# Tracing a minibinder against a sortase-like acyltransferase

The starting design was a 69-residue minibinder with two helices and a flexible-looking, acidic tail. The modelling could not place it reliably on its target, a sortase-like acyltransferase from Pseudonocardiaceae (the sequence may be a single domain). All structures and binding effects here were computed and would need experiments to confirm them.

Target: MIPRAELSALNSTIDRFFAPPGSAHAAGARRWPVVRPLRPSDLPRVEAMSPRLSPTSLHHRFFVGTPAIPAALLRQLRRLDHRQQEAVVALVGTDVVGLAQYASTGRPARADLAVLVVDSWQRMGVGRALVTRLADLASAQGVRTFDAAVLPGNDAAHLGIAAMWPGALGTADEDSINYQLPLPPPG

Starting binder: PSYAELFSRLFNQFLSELLAILREYRENPGMTKEEFDRKLDELVKKYRKKKYRLMYDFGFIDEIIDDDD

Predicted structure:
């Protein structure tokens, strides 16, 4: 059993490792993102994520070369019905640092999962927090399985899936590794 | 190797060293809180430098950041 003070030191030290560049002047204090369903007022904040995303992160999310979040995604986010399509954002103040979404595949109880986290916040558990919240919303709408297509080189996504769904098996397709991820996540 | 693979390796090394410092503090009654805090600070500075080098090597930042401040 880990004592409360030791656990606090562990979490605080991990947070300092992941802290964005230039946060040193705000020394010691780190605000964990608020995770909640996307609102229409968040759309300009989602668009503002683009300069904080590396070409690799954009490639891993959109599978094509793109210099920024595509306008098509922003149009999709404007049309969410919160049943067959839903999105969750992670915010620090007014800055969106992460986005997760699902969209129905036309198959009963299945939805495609997509996750995007700005590079400076990656591997800090933001993706897990987003997916956990989104999974709750999806389950309430009758979704029982997320489908995720992941590029072979996207090691962070593969590791994140393995952590949340131990034993998940990827099935190779032409350009991606496809996972079927039952809800709720077992861990 | 991909950025994500190298970053995962780096994070796992960081976590391993972090857990060792936590174990040492729990098991060594001679280690003061000040010494514990210093070791954590040094660990963070070491691995943040490695992280920024990795980001620079992959073109995610234009200059290597030195945030020892």
């Amino acid at each position: 059993m880990i004592p409360r003070a030791e656990l606090s030191a562990l979490n605080s030290t991990i947070d300092r490792f992941f802290a964005p560049p230039g946060s040193a002047h705000a020394a010691g204090a780190r605000r964990w993102p608020v995770v909640r369903p996307l609102r229409p007022s968040d759309l300009p904040r989602v668009e503002a994520m683009s300069p904080r995303l590396s070409p690799t992160s954009l490639h891993h999310r959109f599978f094509v070369g793109t210099p920024a979040i595509p306008a098509a995604l922003l149009r999709q986010l404007r049309r969410l019905d919160h049943r067959q399509q839903e999105a969750v954002v992670a915010l620090v103040g007014t800055d969106v640092v992460g986005l997760a979404q699902y969209a129905s595949t036309g198959r009963p109880a299945r939805a495609d999962l997509a996750v995007l986290v700005v590079d400076s916040w990656q591997r800090m558990g933001v993706g897990r927090a987003l997916v956990t919240r989104l999974a709750d919303l999806a389950s309430a709408q009758g979704v029982r399985t997320f489908d995720a297509a992941v590029l072979p080189g996207n090691d962070a996504a593969h590791l994140g899936i393995a952590a949340m769904w131990p034993g998940a098996l990827g099935t190779a397709d032409e350009d991606s590794i496809n996972y079927q991820l039952p809800l709720p996540p077992p861990g | 190797p991909s950025y994500a693979e190298l970053f995962s390796r780096l994070f796992n090394q960081f976590l391993s060293e972090l857990l060792a410092i936590l174990r040492e503090y729990r098991e060594n009654p001679g280690m003061t809180k000040e010494e514990f805090d210093r070791k954590l600070d040094e660990l963070v500075k070491k691995y943040r430098k490695k992280k920024y080098r990795l980001m620079y090597d992959f073109g995610f930042i234009d200059e290597i950041i030195d945030d020892d401040d």

Each round swapped binder residues in the baseline, meaning the best design so far.

## 1. Position 19

With glutamine in place of Leu19, the target was predicted to find the binder much the same partner. This first-helix swap traded a hydrocarbon side chain for a polar one, but neither version had a dependable pose from which to read contacts. Leucine stayed.

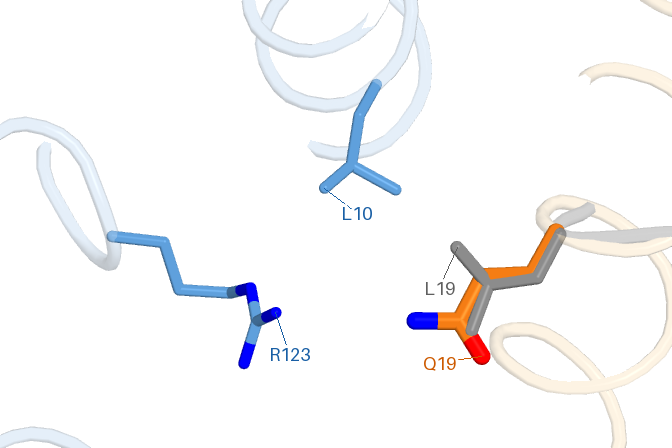
Glutamine in place of Leu19 near target Leu10 and Arg123, with the old side chain gray, the new one orange and target residues blue. Here and below, any dashes link polar atoms that lie close in one sampled model; some don't hold up in repeat predictions, and the text doesn't count them.

## 2. Positions 7 and 60

With aspartate in place of Phe7 and tyrosine in place of Phe60, predicted recognition was poorer than in the baseline. The first swap put a charge in the first helix, and the second added a hydroxyl in the tail. The pose remained uncertain, so contacts explained nothing and neither swap could be blamed alone. Both were dropped.

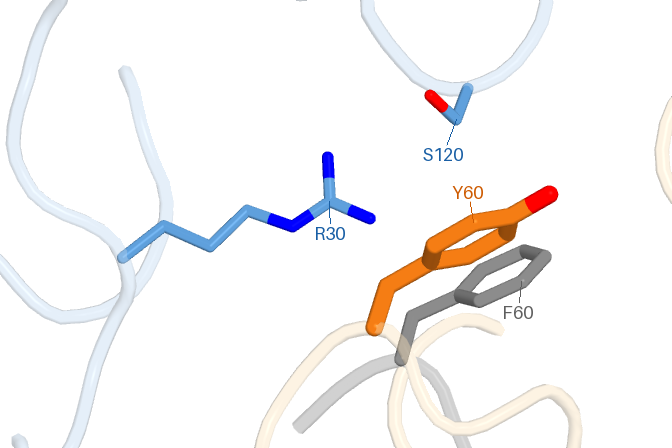
Tyrosine in place of Phe60, with target Arg30 and Ser120.

## 3. Position 26

Relative to the baseline, asparagine in place of Arg26 did little to the modelled association. Removing this positive charge late in the first helix left the binder's placement unresolved, and arginine was retained.

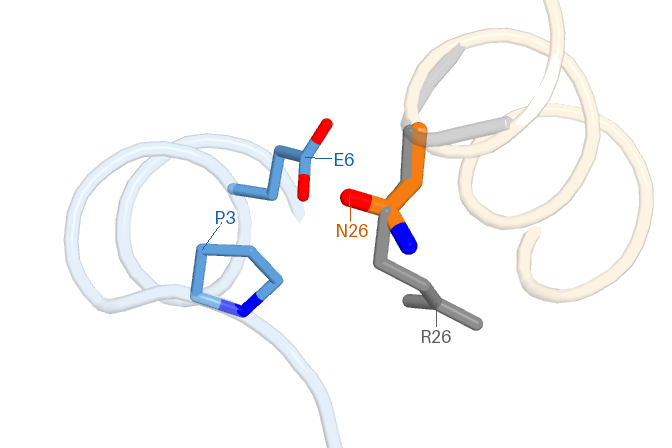
Asparagine in place of Arg26, with target Pro3 and Glu6.

## 4. Positions 12 and 22

For alanine in place of Asn12 together with isoleucine in place of Leu22, predicted affinity went up. The binder now had a credible pose, in which Ile22 rested against target Glu6 and Leu10, while Ala12 made no consistent contact.

Alanine favors helices more than asparagine does, so it may have steadied the first helix, and isoleucine's branched shape may have suited the target surface. Neither swap was tested alone, so the credit belonged to the pair. This variant became the baseline.

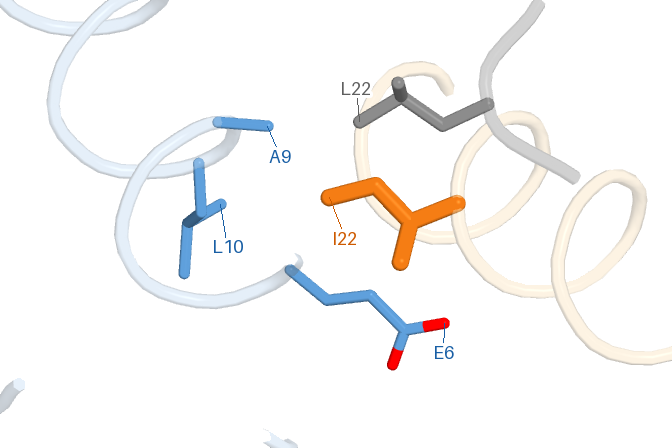
Isoleucine in place of Leu22, with target Glu6, Ala9 and Leu10.

## 5. Position 52

Phenylalanine in place of Tyr52 was expected to leave the target with an essentially unchanged partner. The pose shifted, but either ring on the second helix lay against target Pro21, suggesting that the hydroxyl added little. The baseline kept tyrosine.

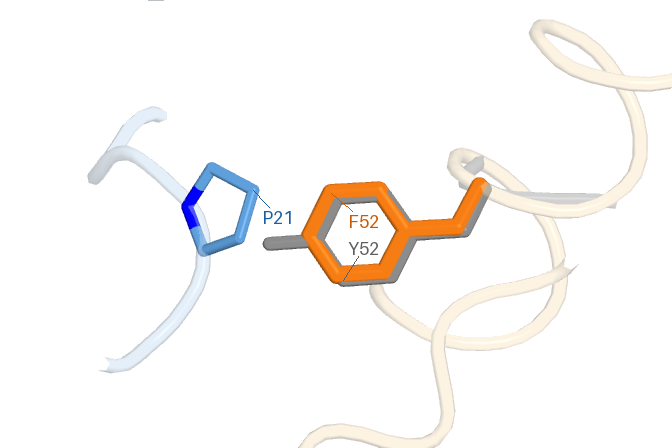
Phenylalanine in place of Tyr52, with target Pro21.

## 6. Position 65

In the variant with valine in place of Ile65, computed recognition roughly equalled the baseline's. The shorter tail residue still reached target Pro21. Elsewhere, binder Arg26 met target Pro3 and binder Val44 met target Thr13, yet these extra contacts brought no clear benefit. The swap was not adopted.

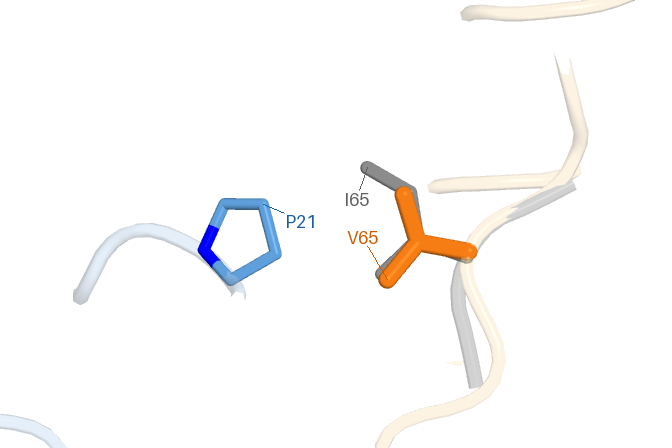
Valine in place of Ile65, with target Pro21.

## 7. Position 68

Asparagine in place of Asp68 left the predicted association about where it was. Neither residue engaged the target consistently from the end of the tail, which probably explained why the charge mattered so little. Aspartate remained.

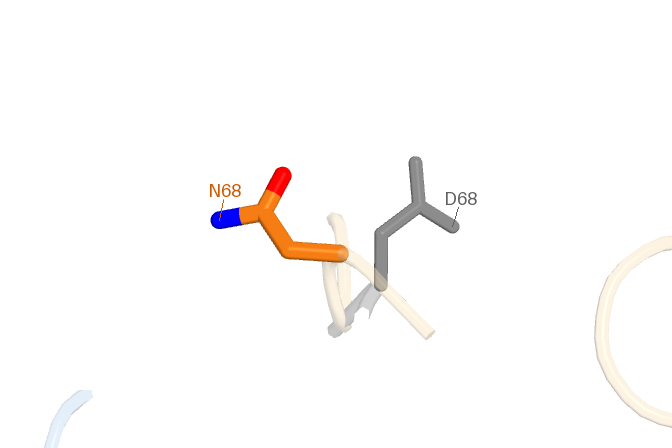
Asparagine in place of Asp68, with no target residue near enough to draw.

## 8. Position 36

For glutamine in place of Phe36, the affinity estimate was about flat. The second-helix ring had touched target Ala9, whereas glutamine made no lasting contact and the pose moved. That small hydrophobic contact appeared dispensable, although the baseline kept it.

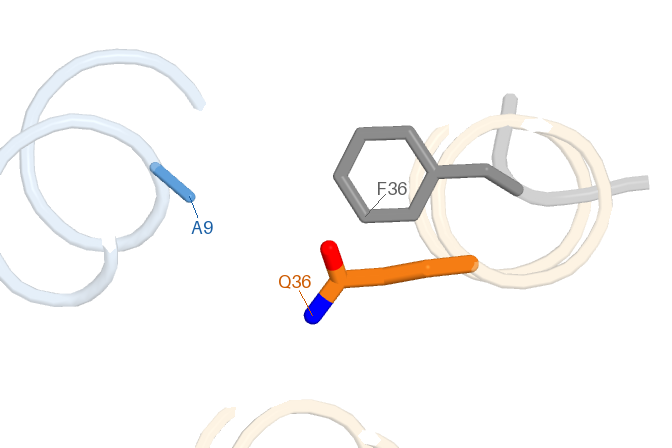
Glutamine in place of Phe36, with target Ala9.

## 9. Position 67

Given valine in place of Asp67, the binder was predicted to hold the target about as tightly as before. Aspartate had only grazed target Pro20, Pro21 and Gly22, and valine did not settle against the target. The pose shifted and binder Tyr52 gained a hydrogen bond to the backbone of target Ala19, to no net advantage. Valine was set aside.

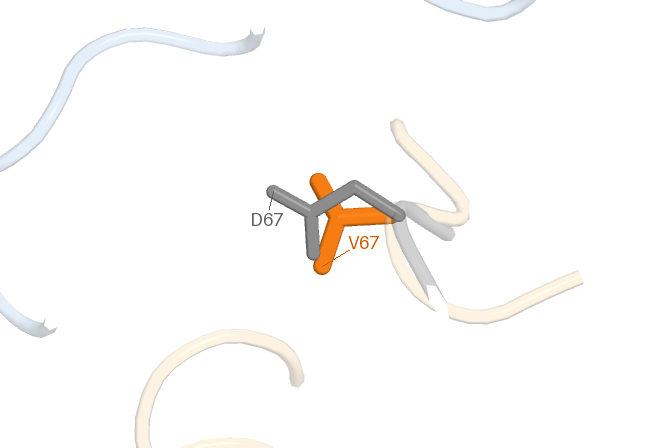
Valine in place of Asp67, with no target residue within drawing range.

## 10. Positions 14 and 60

With tyrosine in place of Phe14 and leucine in place of Phe60, modelled recognition fell below the baseline's. Phe14 had nestled against target Thr13, Ile14 and Phe17, while Phe60 had no regular contact. The variant could no longer be placed reliably.

A hydroxyl pushed into a largely nonpolar patch was a plausible cause, but the tail swap could also have contributed. Both were discarded.

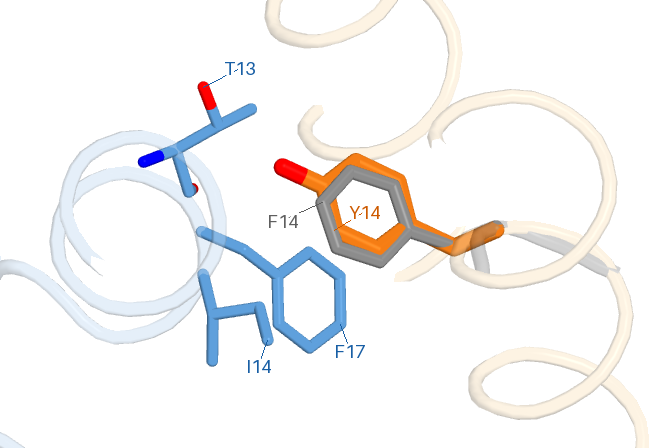
Tyrosine in place of Phe14, with target Thr13, Ile14 and Phe17.

## 11. Position 41

Relative to the baseline, asparagine in place of Asp41 hardly altered the computed association. On the second helix, a salt bridge to target Arg16 became a hydrogen bond to the same residue. A neutral polar partner seemed sufficient there, and aspartate stayed.

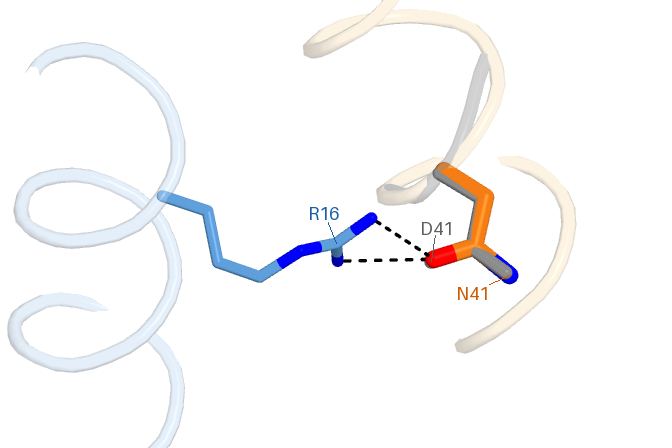
Asparagine in place of Asp41, with target Arg16.

## 12. Position 18

For valine in place of Leu18, predicted affinity held roughly level. Valine preserved the first helix's contacts with target Leu10 and Thr13, and neighboring binder Leu19 also came against target Leu10. A smaller hydrophobic residue was apparently tolerated, but it was not carried forward.

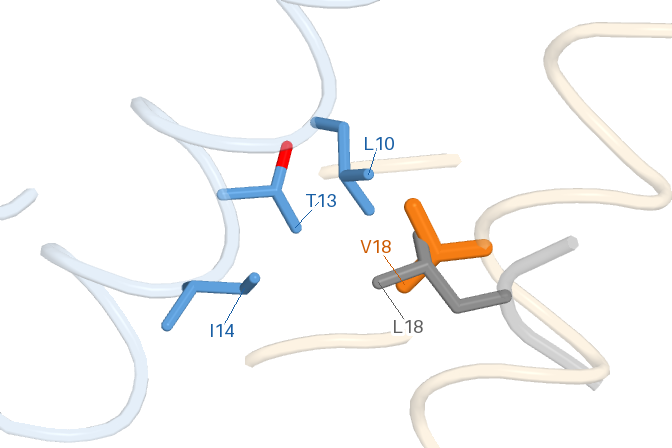
Valine in place of Leu18, with target Leu10, Thr13 and Ile14.

## 13. Positions 7 and 40

With methionine in place of Phe7 and threonine in place of Leu40, the target was predicted to find a looser partner. Phe7 had leaned on target Phe17 and Phe18, while Leu40, on the second helix, had only brushed target Ala9, Thr13 and Arg16. The variant's pose became uncertain.

Losing aromatic packing might have been responsible, but threonine could equally have disturbed the binder's own core. Neither swap was kept.

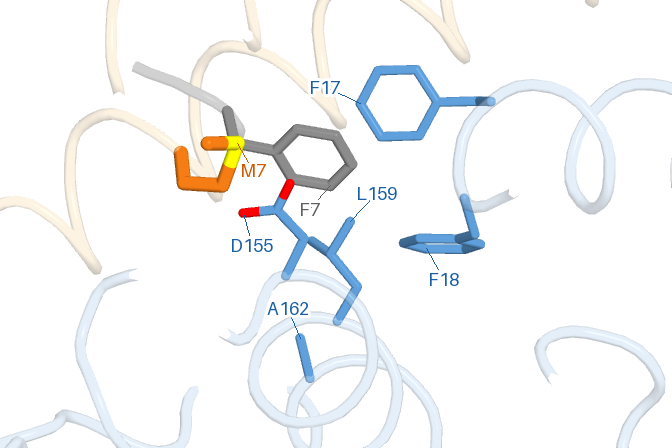
Methionine in place of Phe7, with target Phe17, Phe18, Asp155, Leu159 and Ala162.

## 14. Position 8

In the variant with aspartate in place of Ser8, predicted recognition was greatly improved. Serine had made no stable contact from the first helix. Aspartate formed a salt bridge with target Arg123 and lay against target Leu159, despite the like charge of target Asp155 nearby.

Binder Ala4 and Phe7 also reached target Arg123, and binder Phe11 reached target Leu159. In exchange, binder Phe7 left target Phe18, and binder Arg26 lost its salt bridge to target Glu6. The new charge pair probably anchored the beginning of the helix, drawing its neighbors into contact. This became the baseline.

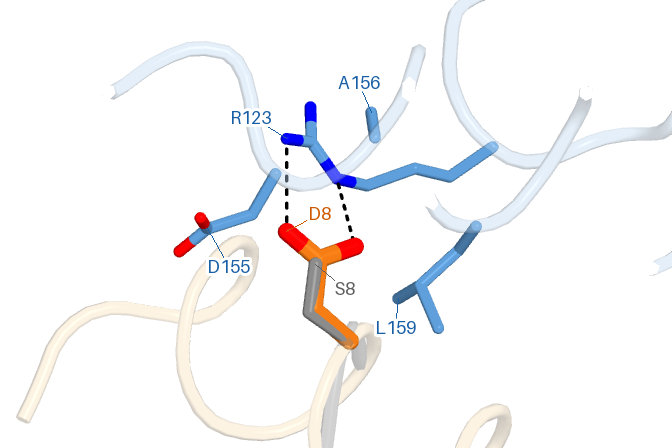
Aspartate in place of Ser8, with target Arg123, Asp155, Ala156 and Leu159.

## 15. Position 14

Relative to the baseline, tryptophan in place of Phe14 sharply weakened the modelled association. Phenylalanine had fitted against target Thr13, Ile14 and Phe17, but with tryptophan no trustworthy pose emerged. Together with the earlier tyrosine variant, this suggested little room for a larger or more polar ring. Phenylalanine was retained.

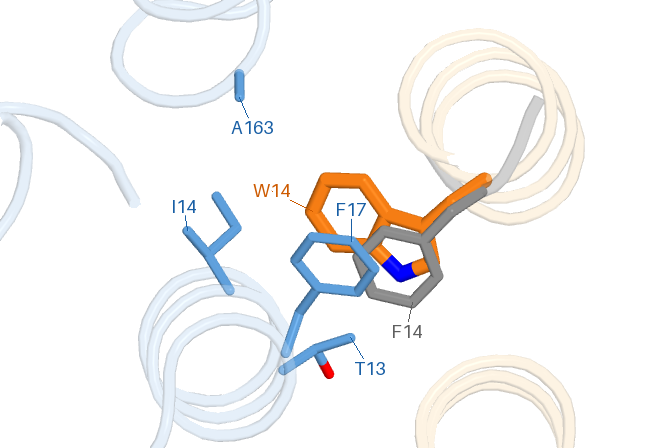
Tryptophan in place of Phe14, with target Thr13, Ile14, Phe17 and Ala163.

## 16. Position 18

For glutamine in place of Leu18, predicted affinity went down. Glutamine still touched target Leu10 and Thr13 and added a hydrogen bond to that leucine's backbone, but lost contact with target Ile14. Since valine had been tolerated, polarity was the likelier problem: the hydrogen bond may not have repaid the cost of stripping water from an amide. Leucine stayed.

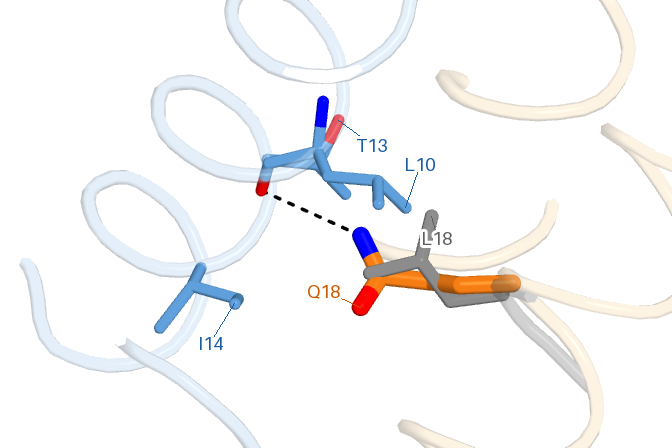
Glutamine in place of Leu18, with target Leu10, Thr13 and Ile14.

## What the target wanted

The best design came from round 14 and carried Asp8, Ala12 and Ile22. It was predicted to bind far better than the start, with a confidently modelled interface.

Final binder: PSYAELFDRLFAQFLSELLAIIREYRENPGMTKEEFDRKLDELVKKYRKKKYRLMYDFGFIDEIIDDDD

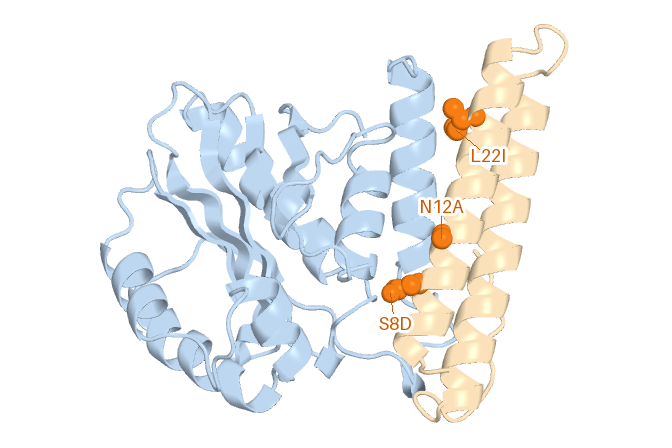
The final complex, with the target pale blue, the binder pale orange and side chains differing from the start as orange spheres.

The predictions favored a hydrophobic face along the binder's first helix. Binder Phe7, Phe11 and Phe14 gathered around target Phe17, while binder Ala12 and Leu15 met the target helix bearing Leu159, Ala162 and Ala163. Binder Leu18 and Ile22 covered target Leu10. Beside this face, aspartate at position 8, paired with target Arg123, gave the clearest gain from a single swap.

On the second helix, the models accepted aspartate or asparagine at position 41 opposite target Arg16. Binder Arg48 and Lys51 hydrogen-bonded to the target backbone around Phe17, though neither was varied. Binder positions 36, 52, 65, 67 and 68 were indifferent to the swaps tried.

Overall, the predictions favored an acidic residue at 8, Ala12 with Ile22, phenylalanine at 14 and an aliphatic side chain at 18. They argued against a bulkier ring at 14, a polar amide at 18 and, more tentatively because it was only changed in pairs, giving up Phe7.